# Side chains at the interface of a DUF6985 minibinder

The target is a bacterial DUF6985 domain-containing protein: MGKDICNNKVFGIMKYDYEWEKVDEIKLFEKEYNITIIAEAFPDEDISKEQEESYLKFKENEKSYIETIENKLKEYVNKNLEDLATYWVGARKIINITDLAKVVEPKSILFQQDGTIVFLAECEWDIENGIAVKLYPKVEVGSQDAFI

The starting design is a 73-residue helical minibinder: GERLTVHSRVIFYFVRKLVIEVLASGGGDPDAIEKLRAYFRASREFLERELERTGNPRVEAVLRAAEALMRRL

Folding the sequences together gives this model.
């Protein structure tokens, strides 16, 4: 039996259920969300140096990463609208970033063991797989299963 | 229907990734297998608690799919 709670020097207090987790708030689409910060780990493993470094990078540049999420999601929807409309009743172009709040529900930011950062959300056009934005080491948008 | 949750996706896709990696390496790295089994034990306990709390059939489906993947080891 390993630790259920840690106080990591960078992440702060985390709880281990299936990975290290804590709740945090972010502002996206001009709206506040409670999200889960997830640090990928096996049982009895500490958060890695790579995860600590990427979390600091995210927090130090949070506004820029938030803008990237917003802009890349708008770009993704508008570029792929015809394909997304197959399963998405009422599909339409995103004109304002705030319209994303109607079709995307932010859920988590995953910090993988190698320091990769992935934003995870539910979306209206793919209720089975959701949507993800990889933010580090490079930016890429796709279904969640492509990045986990 | 009920939506598959983010934590269920994280668990399933990570188990799938790890099983594929073990099988691709010839199924022989005992340290990797031990870590994967420990992860599955913890995540199964989590999913069982979530299923009991919510009754969500998508959580049960993920649990059964992950079990099936683990049997390939």
């Amino acid at each position: 039996m390993g630790k259920d709670i840690c106080n990591n020097k960078v992440f702060g207090i985390m709880k281990y259920d299936y990975e290290w987790e804590k709740v945090d708030e972010i502002k996206l689409f001009e709206k506040e969300y409670n999200i889960t910060i997830i640090a990928e780990a096996f049982p009895d493993e500490d958060i890695s140096k790579e995860q600590e470094e990427s979390y600091l990078k995210f927090k130090e540049n949070e506004k820029s990463y938030i803008e990237t999420i917003e802009n890349k999601l708008k770009e993704y929807v508008n570029k792929n609208l015809e394909d997304l409309a197959t399963y998405w009743v009422g599909a339409r172009k995103i004109i304002n970033i705030t319209d994303l709040a109607k079709v995307v529900e932010p859920k988590s930011i995953l910090f993988q063991q190698d320091g990769t950062i992935v934003f995870l959300a539910e979306c209206e056009w793919d209720i089975e797989n959701g949507i993800a934005v990889k933010l580090y080491p490079k930016v890429e948008v796709g279904s969640q299963d492509a990045f986990i | 229907g009920e939506r598959l949750t983010v934590h269920s996706r994280v668990i399933f896709y990570f188990v799938r990734k790890l099983v594929i990696e073990v099988l691709a390496s010839g199924g022989g790295d005992p340290d990797a297998i031990e870590k994967l089994r420990a992860y599955f034990r913890a995540s199964r306990e989590f999913l069982e608690r979530e299923l009991e709390r919510t009754g969500n059939p998508r959580v049960e489906a993920v649990l059964r799919a992950a079990e099936a993947l683990m049997r390939r080891l």

On one side of the site, target loops present aromatic Tyr18 and Phe42 among acidic Asp17, Glu19 and Glu40. On the other, target Leu120, Ile127 and Ile148 mix with polar Glu122, Asn129, Gln144 and Asp145. The binder meets this surface mainly with helices 1 and 2.

Every structure and change in binding here is computed, not measured. Each candidate carries one mutation in the current lead, initially the starting design, and only an improvement is carried forward.

## The aromatic loops and their surroundings

Problem: Binder Ile11, in helix 1, rests against target Tyr18. Does the I11L candidate lose affinity?

Solution: Yes, affinity is predicted to fall. Leucine still meets target Tyr18, and binder Val10 and Phe14 gain contacts, but binder His7 leaves that ring and binder Arg3 loses some of its contacts. The different branching may shift how the helix sits.

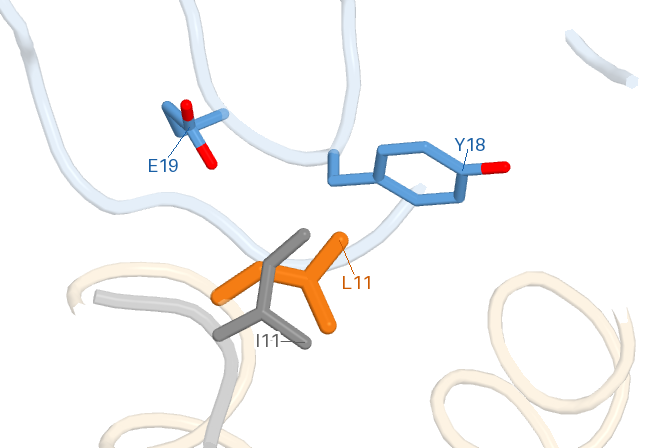
I11L beside target Tyr18 and Glu19, with the old side chain gray, the new one orange and target residues blue. Here and below, any dashes link polar atoms that lie close in one sampled model; the description keeps to bonds found in a majority of the models.

Problem: Binder Phe46, in helix 2, lies against target Asp17 and Tyr18. What outcome is expected for F46H?

Solution: Binding is likely comparable, and the current lead stays. Histidine keeps both contacts and hydrogen-bonds to target Asp17, while binder Arg3 loses a hydrogen bond. Either flat ring seems to serve here.

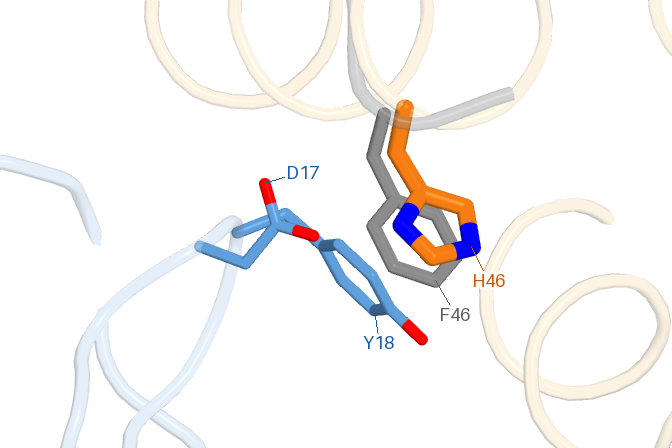
F46H with target Asp17 and Tyr18.

Problem: Binder Lys17, in helix 1, only grazes target Ile148. Is K17L harmful or helpful?

Solution: Very harmful, the prediction suggests. No reliable bound arrangement emerges. Lysine's slight contact does not explain this, although losing a positive charge near an acidic surface may contribute.

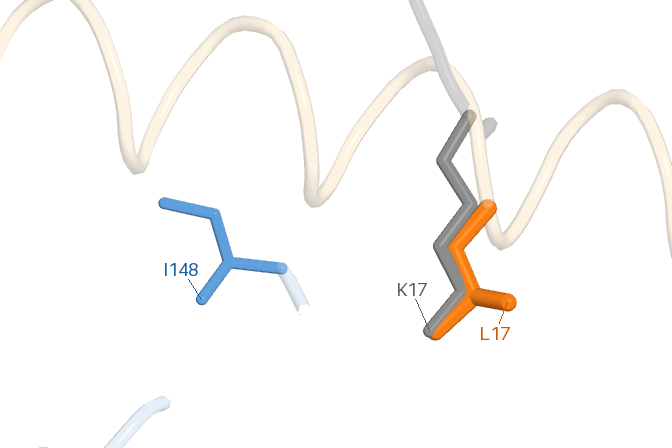
K17L near target Ile148.

Problem: Binder Ala42, in helix 2, just brushes target Asp17 and Pro43. Would adopting A42F improve the current lead?

Solution: No, it is predicted to be a lateral change. The ring reaches target Tyr16, Tyr18 and Pro43, but binder Arg3 loses its salt bridge to target Glu122 and its hydrogen bond to the target backbone. Gains and losses may cancel.

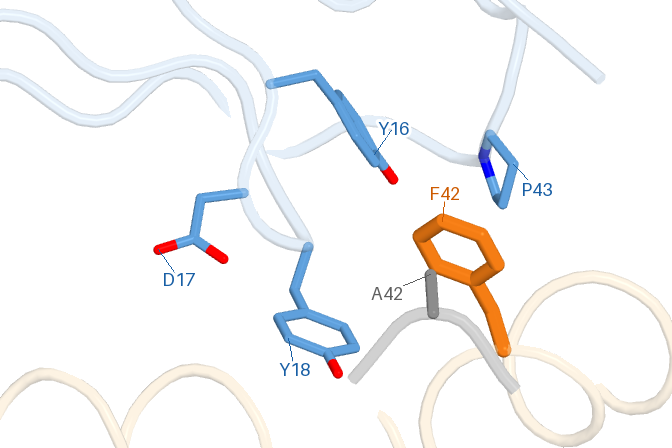
A42F among target Tyr16, Asp17, Tyr18 and Pro43.

Problem: Binder Lys35, in helix 2, lies along target Phe42 and forms a salt bridge with target Glu45. Tighter or looser binding after K35R?

Solution: Much looser, as modelled. The binder cannot be placed with confidence. Arginine preserves the charge, so its longer reach or broader tip may be the difficulty.

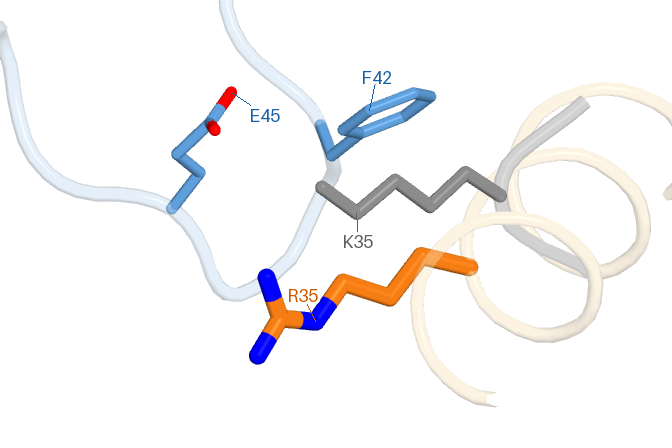
K35R beside target Phe42 and Glu45.

## Along the binding face of helix 1

Problem: Binder Arg9 forms a salt bridge with target Glu122, hydrogen-bonds to target Gln144 and the backbone of target Ile127 and Glu128, and touches target Asn129. Which binds more tightly, R9H or the current lead?

Solution: The current lead, by a wide predicted margin. The candidate has no dependable placement. Histidine, shorter and mostly uncharged, probably cannot span this polar network.

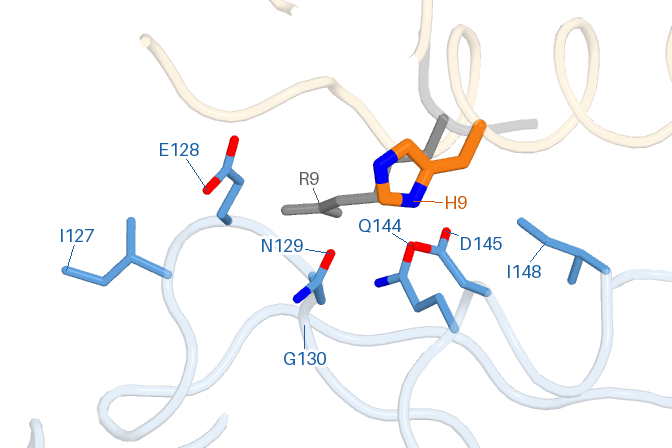
R9H with target Ile127, Glu128, Asn129 and Gln144.

Problem: Binder Leu18 sits against target Phe42. Does the L18F candidate lose affinity?

Solution: Yes, a large loss is predicted, and the bound geometry is uncertain. Two aromatic rings can pair well, but this spot may lack room for a larger, more rigid side chain.

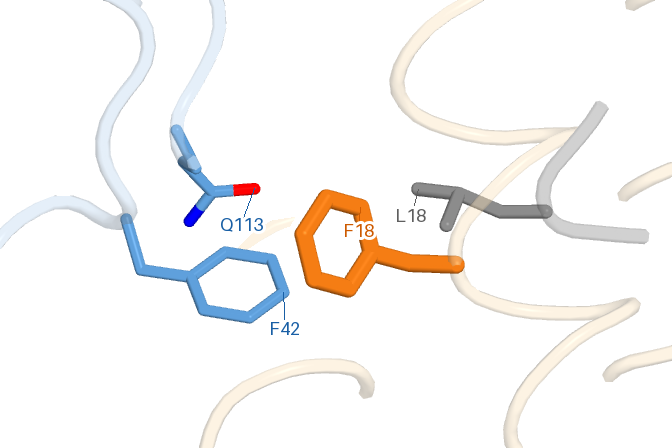
L18F near target Phe42 and Gln113.

Problem: Binder Tyr13 hydrogen-bonds to target Asn129 and contacts target Asp145 and Ile148. What outcome is expected for Y13L?

Solution: Binding is likely improved, and Y13L joins the current lead. Leucine gives up the hydrogen bond, keeps the other two contacts and adds target Gln144. A compact nonpolar group may fit better, and a hydrogen bond can be worth little when water offers a substitute.

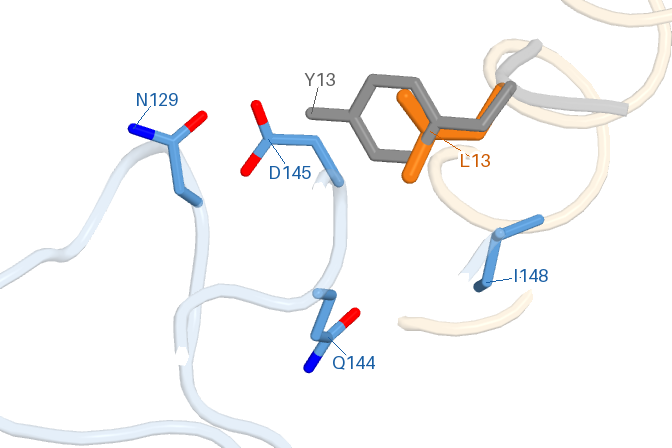
Y13L among target Asn129, Gln144, Asp145 and Ile148.

## The flanks near target Phe42 and Glu122

Problem: In the new lead, binder Lys35 still contacts target Phe42 and pairs with target Glu45. Is K35Y harmful or helpful?

Solution: Strongly harmful in the prediction, with no trustworthy complex. Tyrosine removes the charge and adds bulk. Together with K35R, this suggests that lysine's slender shape matters.

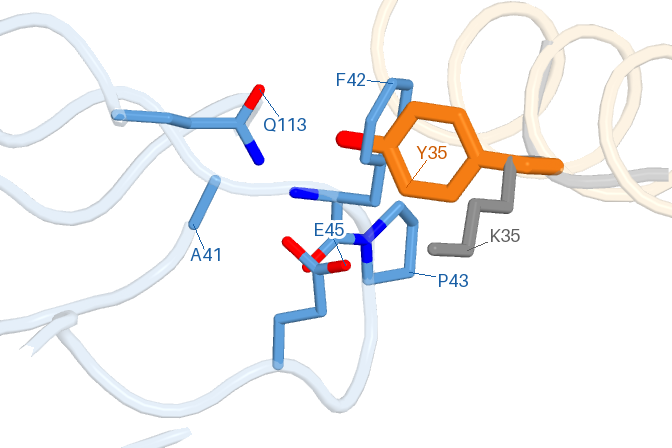
K35Y laid onto the earlier design's pose, near target Phe42, Pro43 and Glu45.

Problem: Binder Arg3, in the loop before helix 1, now only skims target Glu122, Cys123, Glu124 and Ile127. Would adopting R3K improve the current lead?

Solution: No, a major setback is predicted. The binder's position becomes uncertain although its charge is unchanged. Such faint contacts do not explain the size of the loss.

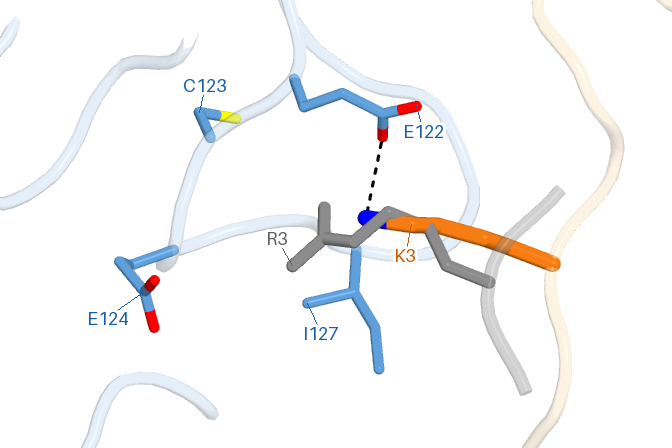
R3K beside target Glu122, Cys123, Glu124 and Ile127.

Problem: Binder Arg9 retains its salt bridge to target Glu122 and its surrounding hydrogen bonds. Tighter or looser binding after R9I?

Solution: Looser, as modelled. Isoleucine scarcely reaches target Leu120 and Gln144, and the binder shifts, its His7 moving from target Tyr18 to target Asp17 and Glu19. As with histidine, the likely cause is the loss of a long, charged hydrogen-bond donor.

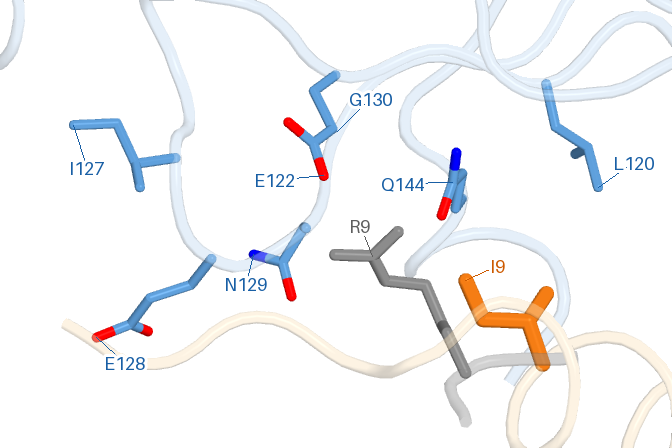
R9I with target Leu120, Glu122, Asn129 and Gln144.

## The target's Tyr18 loop and the binder's amino end

Problem: Binder Ile11 contacts target Tyr18. Which binds more tightly, I11W or the current lead?

Solution: The current lead is predicted to bind far more tightly. Tryptophan touches target Asp17, Tyr18 and Glu19 and hydrogen-bonds to the last, and other contacts appear along helix 1. However, binder Tyr39 loses its bond to target Glu19, and binder His7 leaves target Tyr18. The large ring may crowd its neighbors; with I11L, this points to a need for isoleucine's shape.

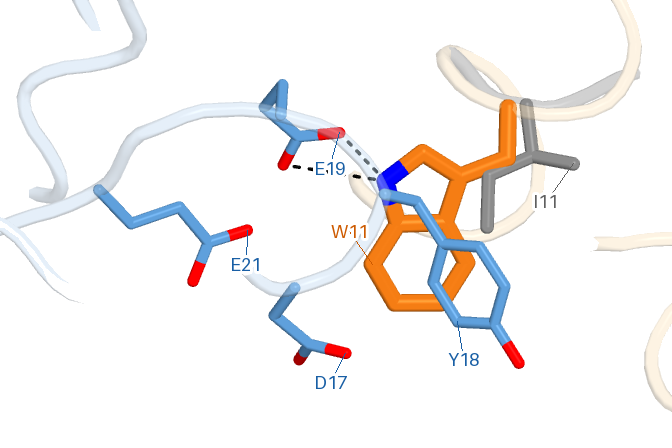
I11W among target Asp17, Tyr18, Glu19 and Glu21.

Problem: Binder Arg3 makes only glancing contact around target Glu122 and Ile127. Does the R3L candidate lose affinity?

Solution: Yes, predicted affinity drops sharply, and no clear binding mode remains. Neither lysine's charge nor leucine's hydrocarbon suffices, so arginine's guanidinium group may matter, though the lead's contacts do not show how.

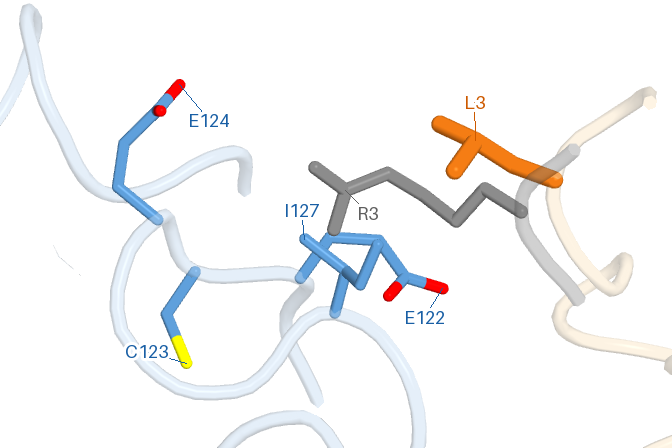
R3L beside target Glu122, Cys123, Glu124 and Ile127.

Problem: Binder Tyr39, in helix 2, hydrogen-bonds to target Glu19 and rests against both it and target Phe42. What outcome is expected for Y39F?

Solution: Binding is likely to be severely impaired, and the complex cannot be modelled reliably. Only the hydroxyl is removed, which suggests that its hydrogen bonding helps position the binder.

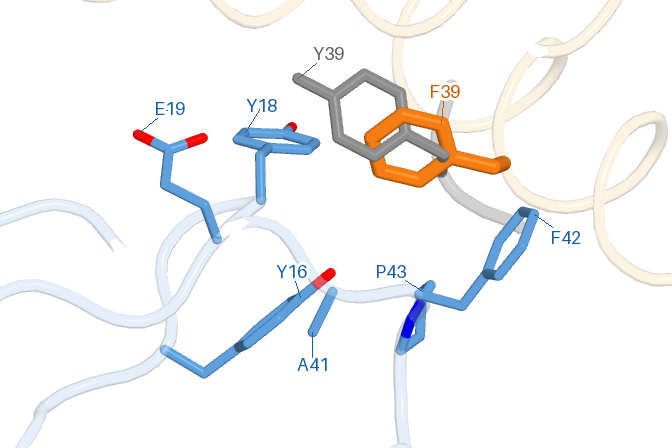
Y39F with target Tyr18, Glu19 and Phe42.

Problem: Binder His7, in helix 1, lies against target Tyr18 and hydrogen-bonds to it and to target Glu21. Is H7V harmful or helpful?

Solution: Very harmful, by the computation. The candidate finds no convincing position. Valine's side chain cannot form hydrogen bonds, so it probably leaves this polar patch unsatisfied.

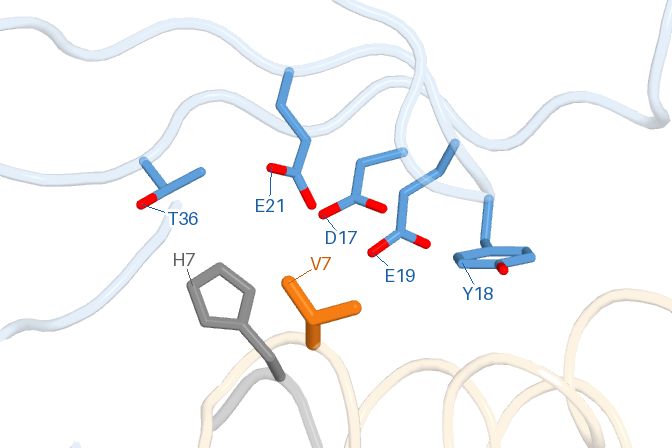
H7V among target Asp17, Tyr18, Glu19 and Glu21.

Problem: Binder Tyr39 bridges target Glu19 and Phe42. Would adopting Y39H improve the current lead?

Solution: No, it is a large predicted setback, leaving the placement in doubt. Histidine can hydrogen-bond but is shorter. Taken with Y39F, this implies that the position needs a polar group at tyrosine's full reach.

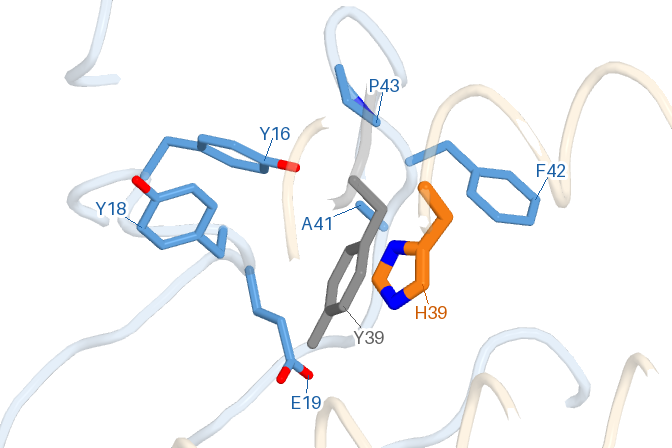
Y39H with target Tyr18, Glu19 and Phe42.

## Helix 3 and the contacts of helix 1

Problem: Binder Val59, in helix 3, has no consistent contact with the target. Tighter or looser binding after V59L?

Solution: Much tighter, as modelled, and V59L joins Y13L in the current lead. Leucine makes no lasting target contact either. Binder His7 trades target Tyr18 for hydrogen bonds to target Asp17 and Glu19, and binder Ala38 leaves target Pro43. Leucine may improve internal packing or helix stability. The contacts alone do not explain the gain, since a similar His7 switch accompanies R9I.

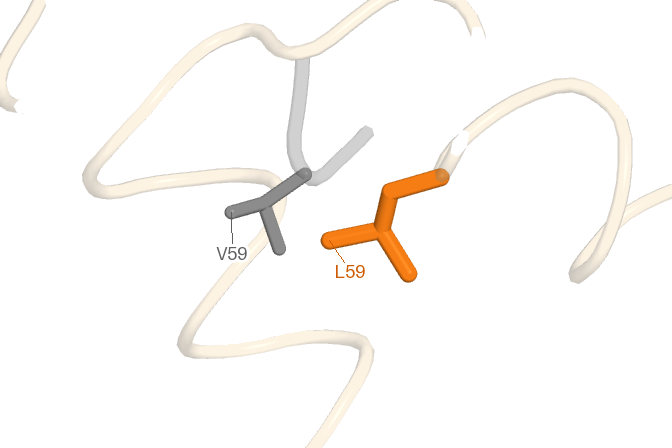
V59L with the old binder laid onto the new pose and no target residue close enough to draw.

Problem: Binder Val6, in helix 1, nestles against target Lys107, Leu120 and Glu122. Which binds more tightly, V6D or the current lead?

Solution: The current lead is expected to, by far. The candidate yields no credible bound structure. Aspartate might pair with target Lys107, but a negative charge beside target Leu120 and Glu122 probably costs more through lost hydration and repulsion.

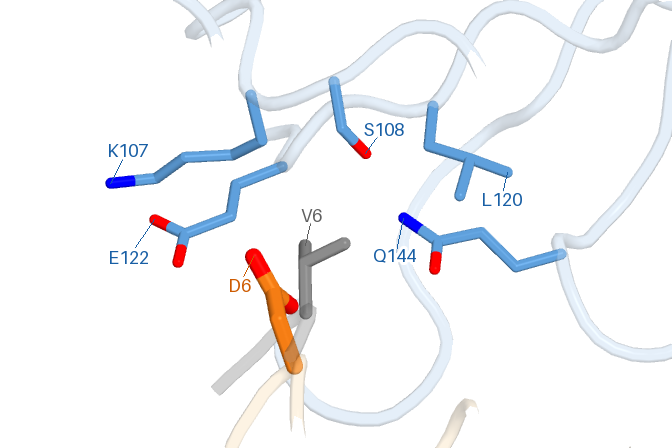
V6D beside target Lys107, Leu120 and Glu122.

Problem: Binder Phe14, in helix 1, presses against target Glu40 and Phe42. Does the F14Y candidate lose affinity?

Solution: Yes, the predicted loss is large. Tyrosine keeps target Glu40 and hydrogen-bonds to target Gln113, but leaves target Phe42. Binder Lys17 loses a salt bridge to target Glu40, and binder Arg16 a hydrogen bond to the backbone of target Asp145. Accommodating the hydroxyl may pull the ring out of place.

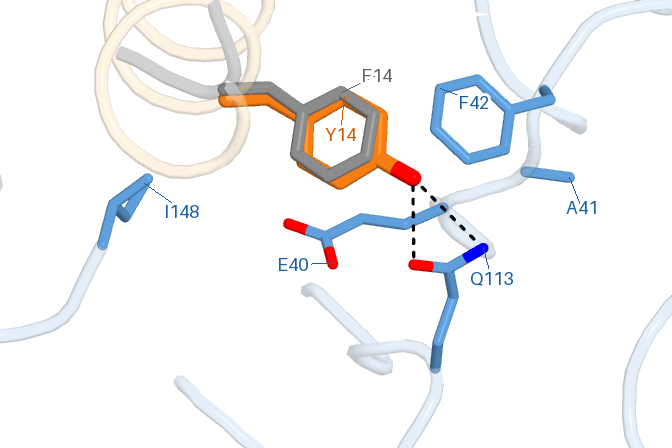
F14Y among target Glu40, Phe42 and Gln113.

## The whole interface

The best design carries Y13L and V59L. Its interface is modelled with confidence, and it is predicted to bind far better than the start.

Its sequence is: GERLTVHSRVIFLFVRKLVIEVLASGGGDPDAIEKLRAYFRASREFLERELERTGNPRLEAVLRAAEALMRRL

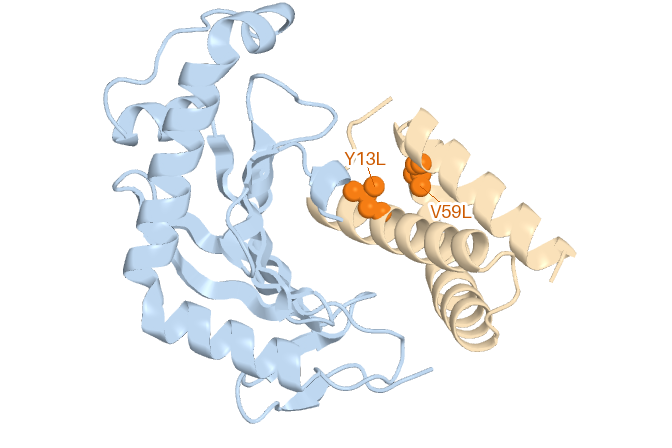
The final complex, with the target pale blue, the binder pale orange and the Y13L and V59L side chains as orange spheres.

The predictions favor closely fitted side chains around the target's aromatic rings. Binder Ile11, Tyr39, Ser43 and Phe46 cover target Tyr18, while binder Phe14, Leu18, Lys35 and Tyr39 cover target Phe42. Binder position 39 prefers tyrosine, which in the final model hydrogen-bonds to the backbone of target Tyr18. Across the site, nonpolar binder Val6 and Leu13 suit target Leu120 and Ile148, and leucine is favored at binder position 59, away from direct contact.

They also favor positive charges and hydrogen-bond donors facing the acidic surface: binder Arg9 at target Glu122, binder Lys17 at target Glu40, and binder His7 among target Asp17, Glu19 and Glu21. Binder Arg3 is worth keeping despite its modest contacts. Binder position 42 tolerates phenylalanine and position 46 histidine, without predicted gain.

The predictions argue against extra bulk at binder positions 11, 18 and 35, an acid at 6, a hydroxyl at 14, and shorter or less polar replacements at 3, 7, 9, 17 and 39. Even conservative exchanges call for caution, because this target appears to reward shape and reach more than added contacts.